The starting design is a 123-residue nanobody modelled against a MoaD/ThiS family protein from Desulfurococcaceae.

Target: MRGFIVTVIVRFYGVLRDIISEKLELEVSGGEIPFTDLVGELLRRHPVLGKYIMLTERGVEVRGVTVLVNGRHIVFLGGDKALIRSGDIIDILPPLHGG

Starting nanobody: QLQLQESGPGLVKPSETLSLTCTVSGGSVSSRDNYWGWIRQPPGKGLEWIGHIYDSKSTLYNPSLENRVTISVDTSKNQFSLKLSSVTAADTAVYYCARFTISPRGWFRIDVRGQGTLVTVSS

Backbone model:
């Protein structure tokens, strides 16, 4: 028996697509993982994402990006404690530019 | 106290445009640093974020709906609206208008939500 691995697709939009890629496939050890673990792996692979998403003692902090899990806003799923399962599709949308 | 109320037809035919209005009372739709938007809950499923508008001009939409969604503000009536074109049975849901705020950690959260209105797409 191999251990559990979560495989997820992360899609980036707008300026995020330009600086990272259109999508990434990620494998993370474990069964279900909290969103904070996914962010940790994203930042390890793409430190430039730290301009928009940070992992702190308080959890995940964002600067205007929107995160959807299978089309649902992550806030409806428990935020940084939301559980990510294998096969989930994560959409990361760029900040709005106002003013 | 800020209150939001959805209005619009409860029945829409397939391929037509779903059109809803949210009336804001106890506050101004034009107040700065506010995100006004729409969420929906299809029968038996969780909440889905449709999109929002910031400061009456900057919009962001769910990518799965982006080609069909328009959110706009009517400051003269203190309202904001949703238009969702080319509807199918999959668009049947309870629709809520909402004001979102930014938490100290930068996340959107629902600050005030309307009571919700059921829109049925009938074939």
């Amino acid at each position: 028996m191999r251990g559990f691995i979560v495989t997820v697709i992360v899609r980036f939009y707008g300026v995020l697509r330009d600086i990272i890629s259109e999508k990434l496939e990620l494998e993370v050890s474990g069964g279900e993982i909290p969103f904070t673990d996914l962010v940790g792996e994203l930042l390890r692979r793409h430190p430039v994402l730290g301009k928009y998403i940070m992992l702190t003692e308080r959890g995940v902090e964002v600067r205007g990006v929107t995160v959807l899990v299978n089309g649902r806003h992550i806030v409806f799923l428990g935020g940084d404690k939301a559980l990510i399962r294998s096969g989930d599709i994560i959409d990361i949308l760029p900040p709005l530019h106002g003013g | 106290q800020l209150q939001l109320q959805e209005s619009g037809p409860g029945l829409v035919k397939p391929s037509e445009t779903l059109s809803l209005t949210c009336t804001v009372s106890g506050g101004s739709v034009s107040s700065r640093d506010n995100y006004w938007g729409w969420i929906r809950q299809p029968p038996g499923k969780g909440l889905e974020w449709i999109g929002h508008i910031y400061d009456s001009k900057s919009t962001l939409y769910n990518p799965s709906l982006e080609n069909r969604v328009t959110i706009s503000v009517d400051t003269s009536k203190n309202q904001f609206s949703l238009k969702l074109s080319s509807v199918t049975a999959a668009d049947t849901a309870v629709y809520y208008c909402a004001r979102f705020t930014i938490s100290p950690r930068g996340w959107f959260r629902i600050d005030v939500r309307g009571q919700g209105t059921l829109v049925t797409v009938s074939s």

The nanobody sits on the target with both its framework and its CDR loops (numbering is sequential along each chain). Framework Trp49 lies against target Thr66, Leu68, His73 and Leu93, while binder Ile39, Leu47 and Ile110 gather around target Phe76. CDR1 and CDR2 meet the target loop carrying Leu96, and CDR3 reaches the region around target Val62. All structures and mutation effects here come from computation, and none from experiment.

The first mutant changes binder Ser58 to Asn, Thr59 to Ser, Leu60 to Ile and Arg109 to Tyr. Computed binding goes down sharply. In the parent, meaning the best design so far, CDR2's Ser58 hydrogen-bonds to the backbone of target His97, and its Leu60 rests on target Leu93 and Leu96. The mutant cannot be placed reliably, so no single mutation can be blamed.

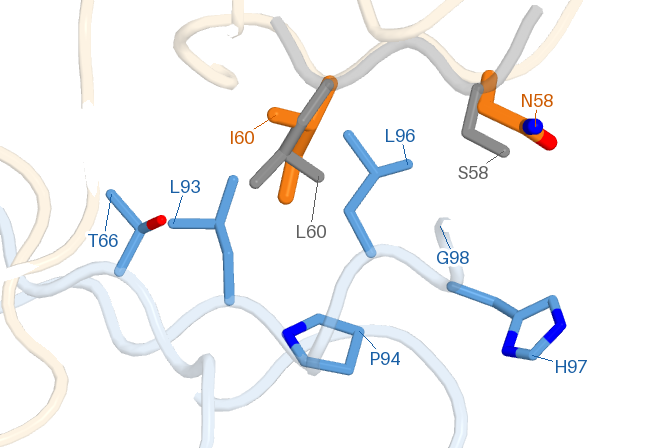
Leu60 to Ile and Ser58 to Asn near target Leu93, Leu96 and His97, with old side chains gray, new ones orange and target residues blue. In every panel, a dashed line is a polar contact in that particular model; the text counts only contacts that most of the models share.

Leu60 to Thr with Ile110 to Thr also sends computed binding far down. These binder residues cover separate hydrophobic spots, target Leu93 and Leu96 for the first and target Phe76 for the second. Smaller, more polar threonines may cover them poorly, though there is no dependable pose to check.

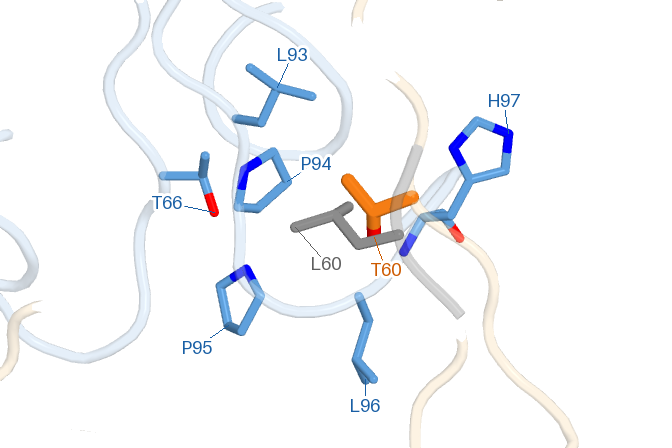
Leu60 to Thr beside target Leu93, Pro94 and Leu96.

With His52 to Thr, Lys57 to Tyr, Leu60 to Trp and Tyr61 to Trp, all in CDR2, computed binding drops steeply. The parent's His52 and Leu60 both touch target Leu96. Shrinking one while adding large rings nearby could spoil that fit, but the mutant's placement is uncertain.

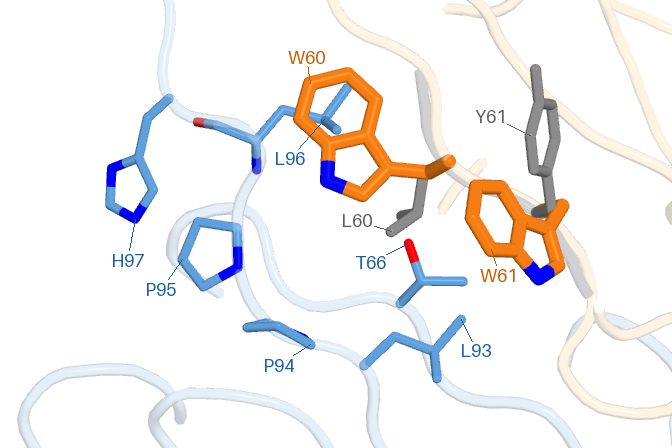
Leu60 to Trp and Tyr61 to Trp, laid onto the parent's pose near target Leu93 and Leu96.

In CDR3, Trp107 to Asn and Arg109 to Val take computed binding far down. Binder Arg109 has no steady contact, whereas Trp107 nestles among target Phe35, Val60, Val62, Val67, Ile74 and Val75 and hydrogen-bonds to the Val60 backbone. No convincing pose remains, plausibly because a small polar amide cannot fill this hydrophobic pocket.

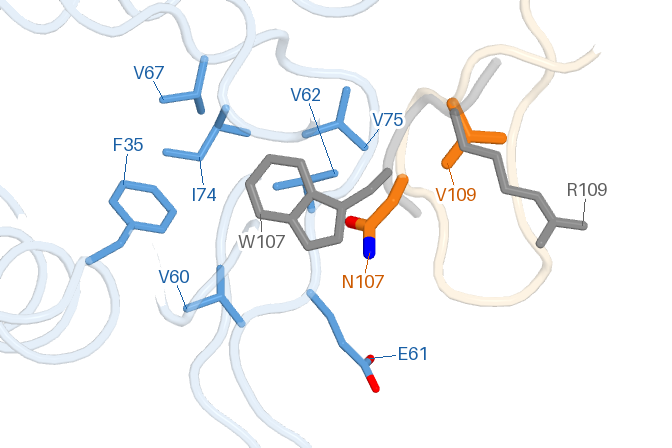
Trp107 to Asn and Arg109 to Val, with target Phe35, Val60, Val62 and Ile74.

Arg105 to Trp plus Ile110 to Leu lowers computed binding greatly. The parent's Arg105 lies along target Arg58 and Glu61 and forms a salt bridge with target Asp80. Tryptophan cannot supply that charge, and leucine may fit differently against target Phe76. With the pose unresolved, either could matter.

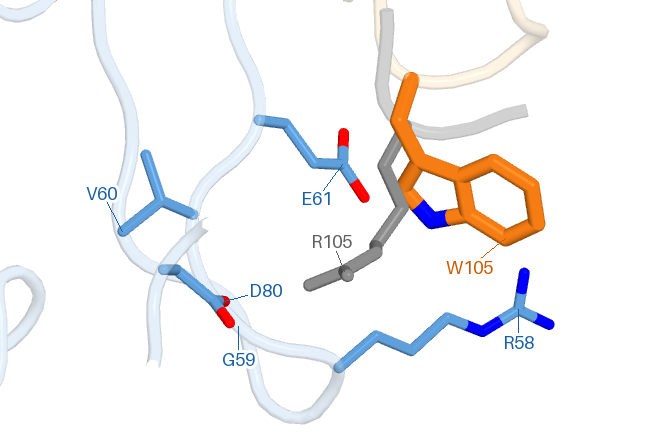
Arg105 to Trp near target Arg58, Glu61 and Asp80.

The next mutant combines Arg32 to Ser, Tyr54 to Asp, Asp55 to Tyr and Lys57 to Gly, and computed binding holds about level. In CDR2, Asp54 touches target Leu96, which the tyrosine only grazes, and hydrogen-bonds to target His97. The other new residues make no lasting contact. Without a clear gain, the parent stays.

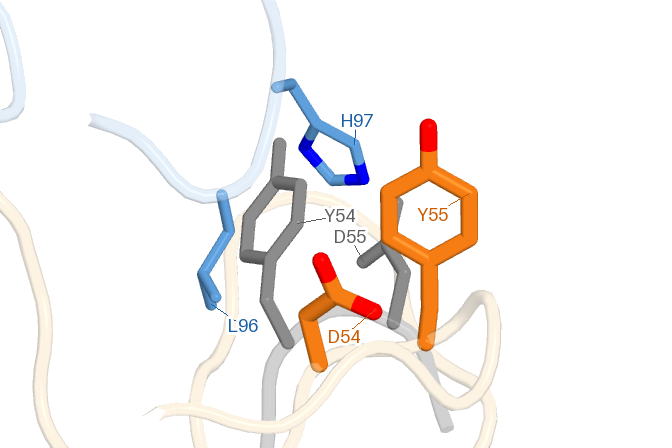
Tyr54 to Asp and Asp55 to Tyr beside target Leu96 and His97.

Tyr54 to Asp, Leu60 to Ile and Pro104 to Asp likewise leave computed binding about unchanged. Binder Asp54 again meets target Leu96, and Asp104 in CDR3 just brushes target Arg58. Binder Ile60 keeps leucine's contacts with target Leu93 and Leu96, suggesting that it does not by itself explain the first mutant's drop. None of these is kept.

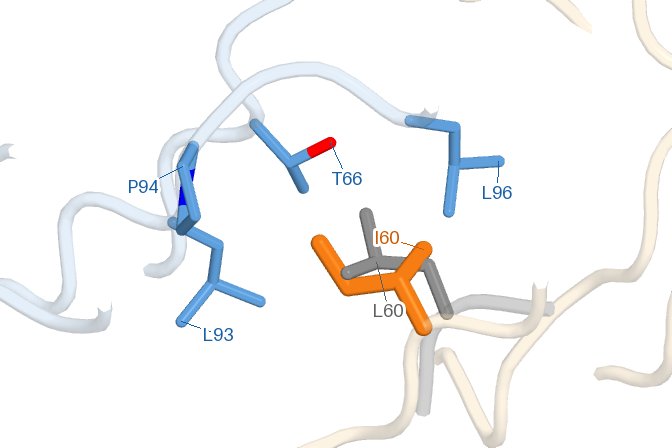
Leu60 to Ile with target Thr66, Leu93, Pro94 and Leu96.

Ser58 to Met, Thr59 to Ile and Arg105 to His bring a large fall in computed binding. The binder gives up both the hydroxyl near target His97 and the long, charged side chain that reaches target Asp80. Either loss might explain why no trustworthy pose emerges.

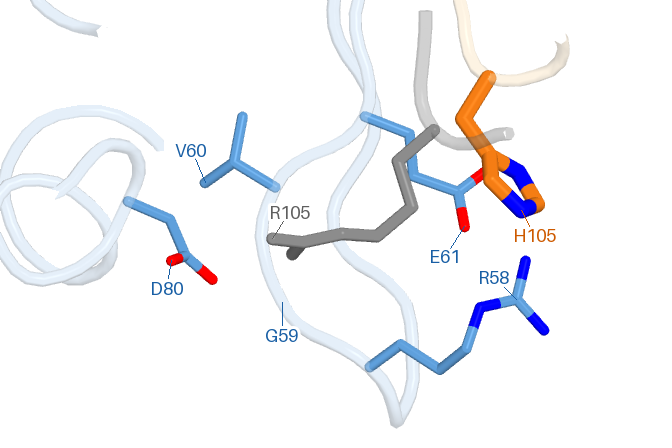
Arg105 to His near target Arg58, Glu61 and Asp80.

When Ser58 to Tyr is paired with Gly106 to Met, computed binding again goes far down. Both original binder residues are small, the serine bonding to target His97 and the glycine skimming target Val62. Bulk may crowd the interface or bend CDR3, but the modelled complex is too uncertain to tell.

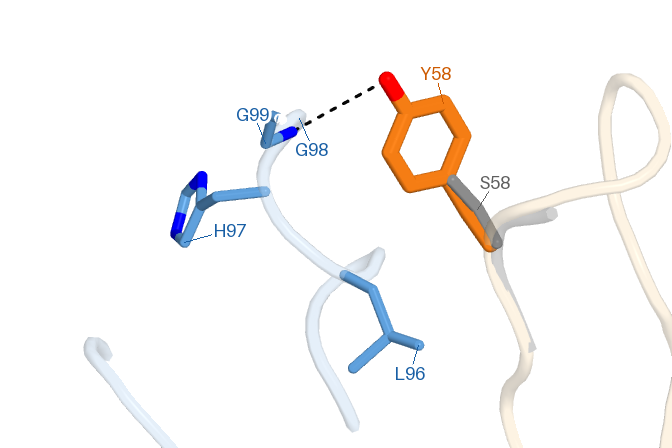
Ser58 to Tyr beside target Leu96, His97, Gly98 and Gly99.

Tyr35 to Val, Tyr54 to Asp, Asp55 to His and Leu60 to Asn come next, and computed binding goes up. Binder Asn60 hydrogen-bonds to the backbone of target Pro94, which a leucine side chain cannot do. It also touches target Leu96, as do binder Val35 and Asp54, while His55 reaches target Gly98. Elsewhere, binder Ser58 settles against target His97 and binder Pro63 against target Asp91. Polar groups may suit this loop's exposed backbone, though no mutation is tested alone. This mutant becomes the parent.

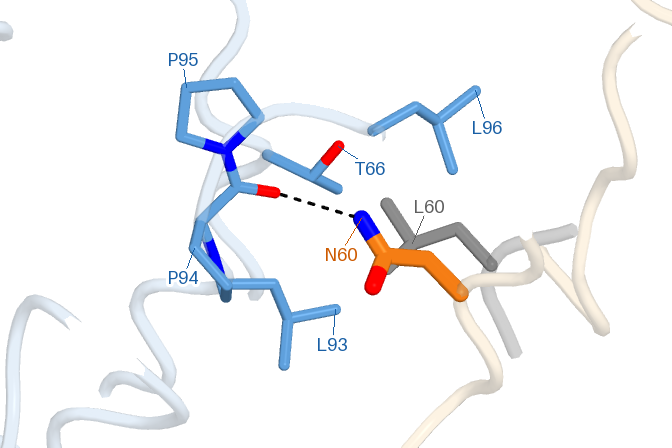
Leu60 to Asn beside target Leu93, Pro94 and Leu96.

From there, Asn60 to Ser and Arg105 to Asn move computed binding down. Binder Ser60 still touches target Leu96 but loses the bond to Pro94. Binder Asn105 keeps the backbone-to-backbone bond with target Val62, yet loses target Arg58, Glu61 and the Asp80 salt bridge. Reach and charge probably both count.

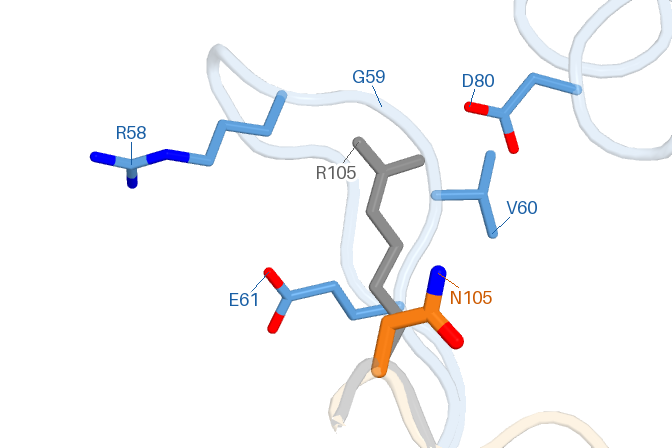
Arg105 to Asn with target Arg58, Glu61 and Asp80.

With Phe108 to Leu and Arg109 to Asp in CDR3, computed binding rises. Binder position 108 trades contact with target Gly64 for a backbone hydrogen bond to target His73, and Asp109 lightly touches target Val75. Meanwhile, binder His55 leaves target Gly98, and Trp107 loses its hydrogen bond to target Val60. The loop may sit more comfortably, but these contacts do not clearly explain the gain. Both mutations are carried forward.

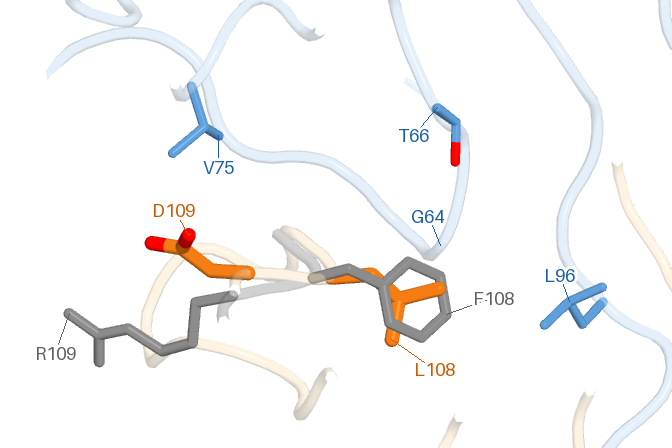
Phe108 to Leu and Arg109 to Asp near target Gly64, Thr66 and Val75.

His52 to Tyr, Asp54 to Met and Trp107 to Leu push computed binding far below the new parent's. The first two alter binder residues resting on target Leu96. The third stays hydrophobic but may be too small for the pocket around target Val62 and Ile74. No reliable pose is available to separate these effects.

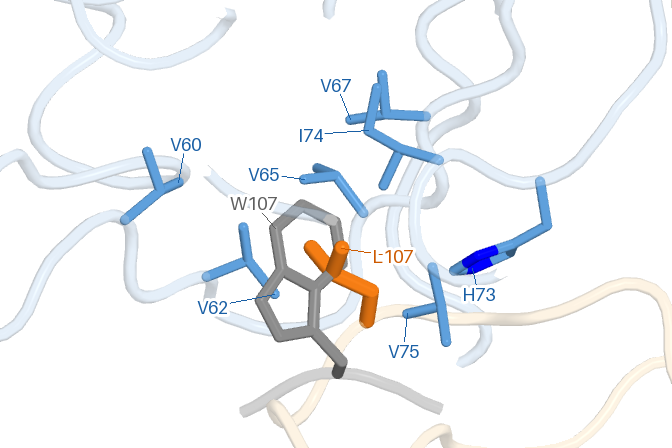
Trp107 to Leu among target Val60, Val62, Val67 and Ile74.

After Ser56 to Arg, Thr59 to Ser and Trp107 to Phe, computed binding is down heavily. In CDR2, Arg56 gains contact with target His97, and position 59 stays marginal. Binder Phe107 retains target Val60, Val62, Ile74 and Val75 but misses Phe35 and Val67. The likeliest reading is that the smaller ring leaves the pocket partly empty.

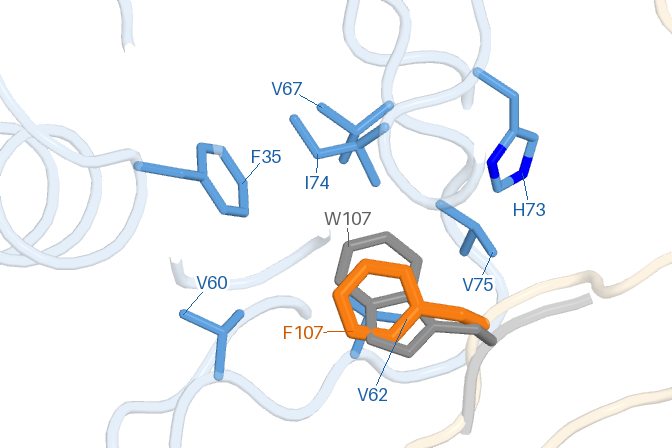
Trp107 to Phe among target Phe35, Val62, Val67 and Ile74.

Asp54 to Thr, Trp107 to Asn and Asp109 to Trp cut computed binding severely. The nanobody adopts a different pose: its Asn107 and Trp109 hydrogen-bond to target Asp37, the new tryptophan lies on a patch including target Leu26, Val28 and Ile33, and binder Thr54 has no stable partner. These contacts apparently cannot make up for leaving the original pocket.

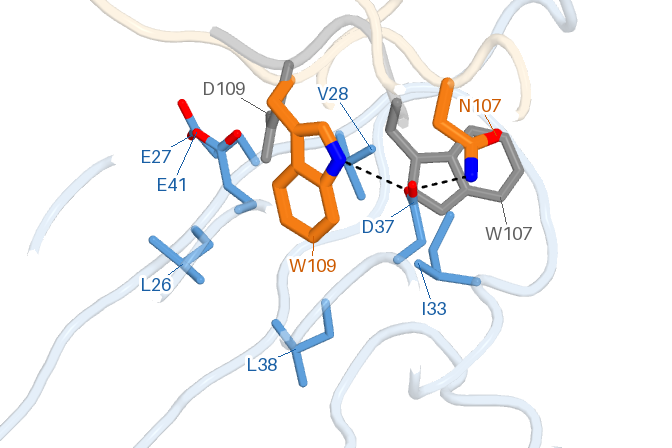
Trp107 to Asn and Asp109 to Trp, with the parent laid onto the new pose near target Leu26, Ile33 and Asp37.

Lys57 to Gly, Ile102 to Glu and Pro104 to Asp send computed binding up, and all three are kept. Binder positions 57 and 102 make no steady contact before or after. Asp104 forms a salt bridge with target Arg58, perhaps offsetting the like charge of binder Arg105, now close by. Since Asp104 only brushes that arginine in an earlier mutant with no gain, any benefit may depend on the surrounding mutations.

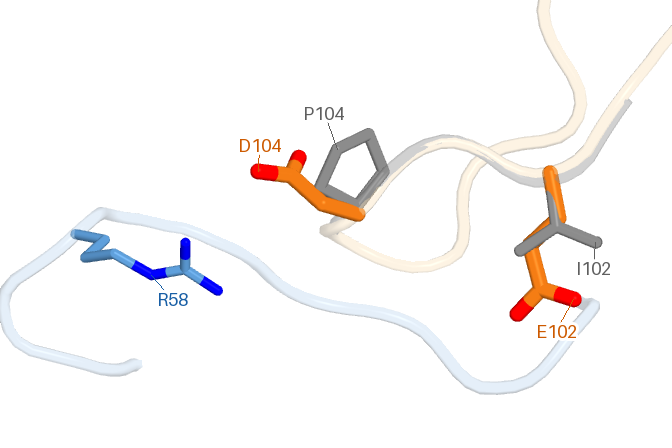
Pro104 to Asp and Ile102 to Glu with target Arg58.

This mutant is the best design overall, with a confidently predicted interface and computed binding far above the start. It carries Tyr35 to Val, Tyr54 to Asp, Asp55 to His, Lys57 to Gly, Leu60 to Asn, Ile102 to Glu, Pro104 to Asp, Phe108 to Leu and Arg109 to Asp.

Final nanobody: QLQLQESGPGLVKPSETLSLTCTVSGGSVSSRDNVWGWIRQPPGKGLEWIGHIDHSGSTNYNPSLENRVTISVDTSKNQFSLKLSSVTAADTAVYYCARFTESDRGWLDIDVRGQGTLVTVSS

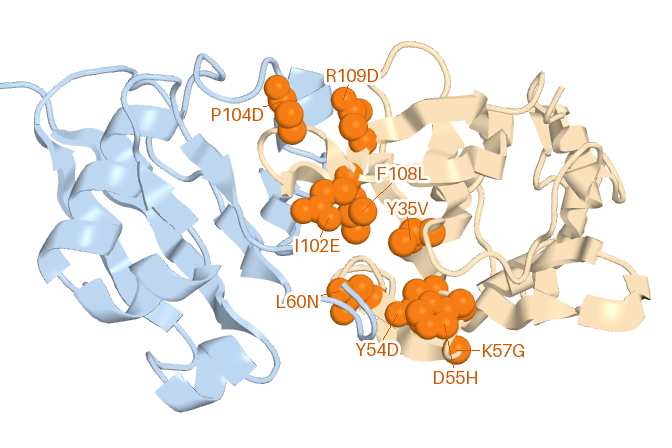
The final complex, with the target pale blue, the binder pale orange and side chains that differ from the start as orange spheres.

For this target, the predictions favor hydrophobic anchors edged with well-placed polar groups. Binder Trp107 fills the pocket lined by target Phe35, Val62 and Val67. Binder Trp49 covers target Leu68 and Leu93, and binder Ile39, Leu47 and Ile110 surround target Phe76, though the framework contacts go untested. At the edge, binder Arg105 pairs with target Asp80 and binder Asp104 with target Arg58, while Leu108 and Asp109 are favored together in CDR3. Along the target's Pro94 to Gly98 loop, the preferred binder set is Val35 with the polar His52, Asp54, His55, Ser58 and Asn60.

The predictions argue against shrinking binder Trp107, removing the charge of Arg105, enlarging Ser58 or replacing Ile110. Each warning comes from mutants with several changes, so it is the repeated pattern that makes the case.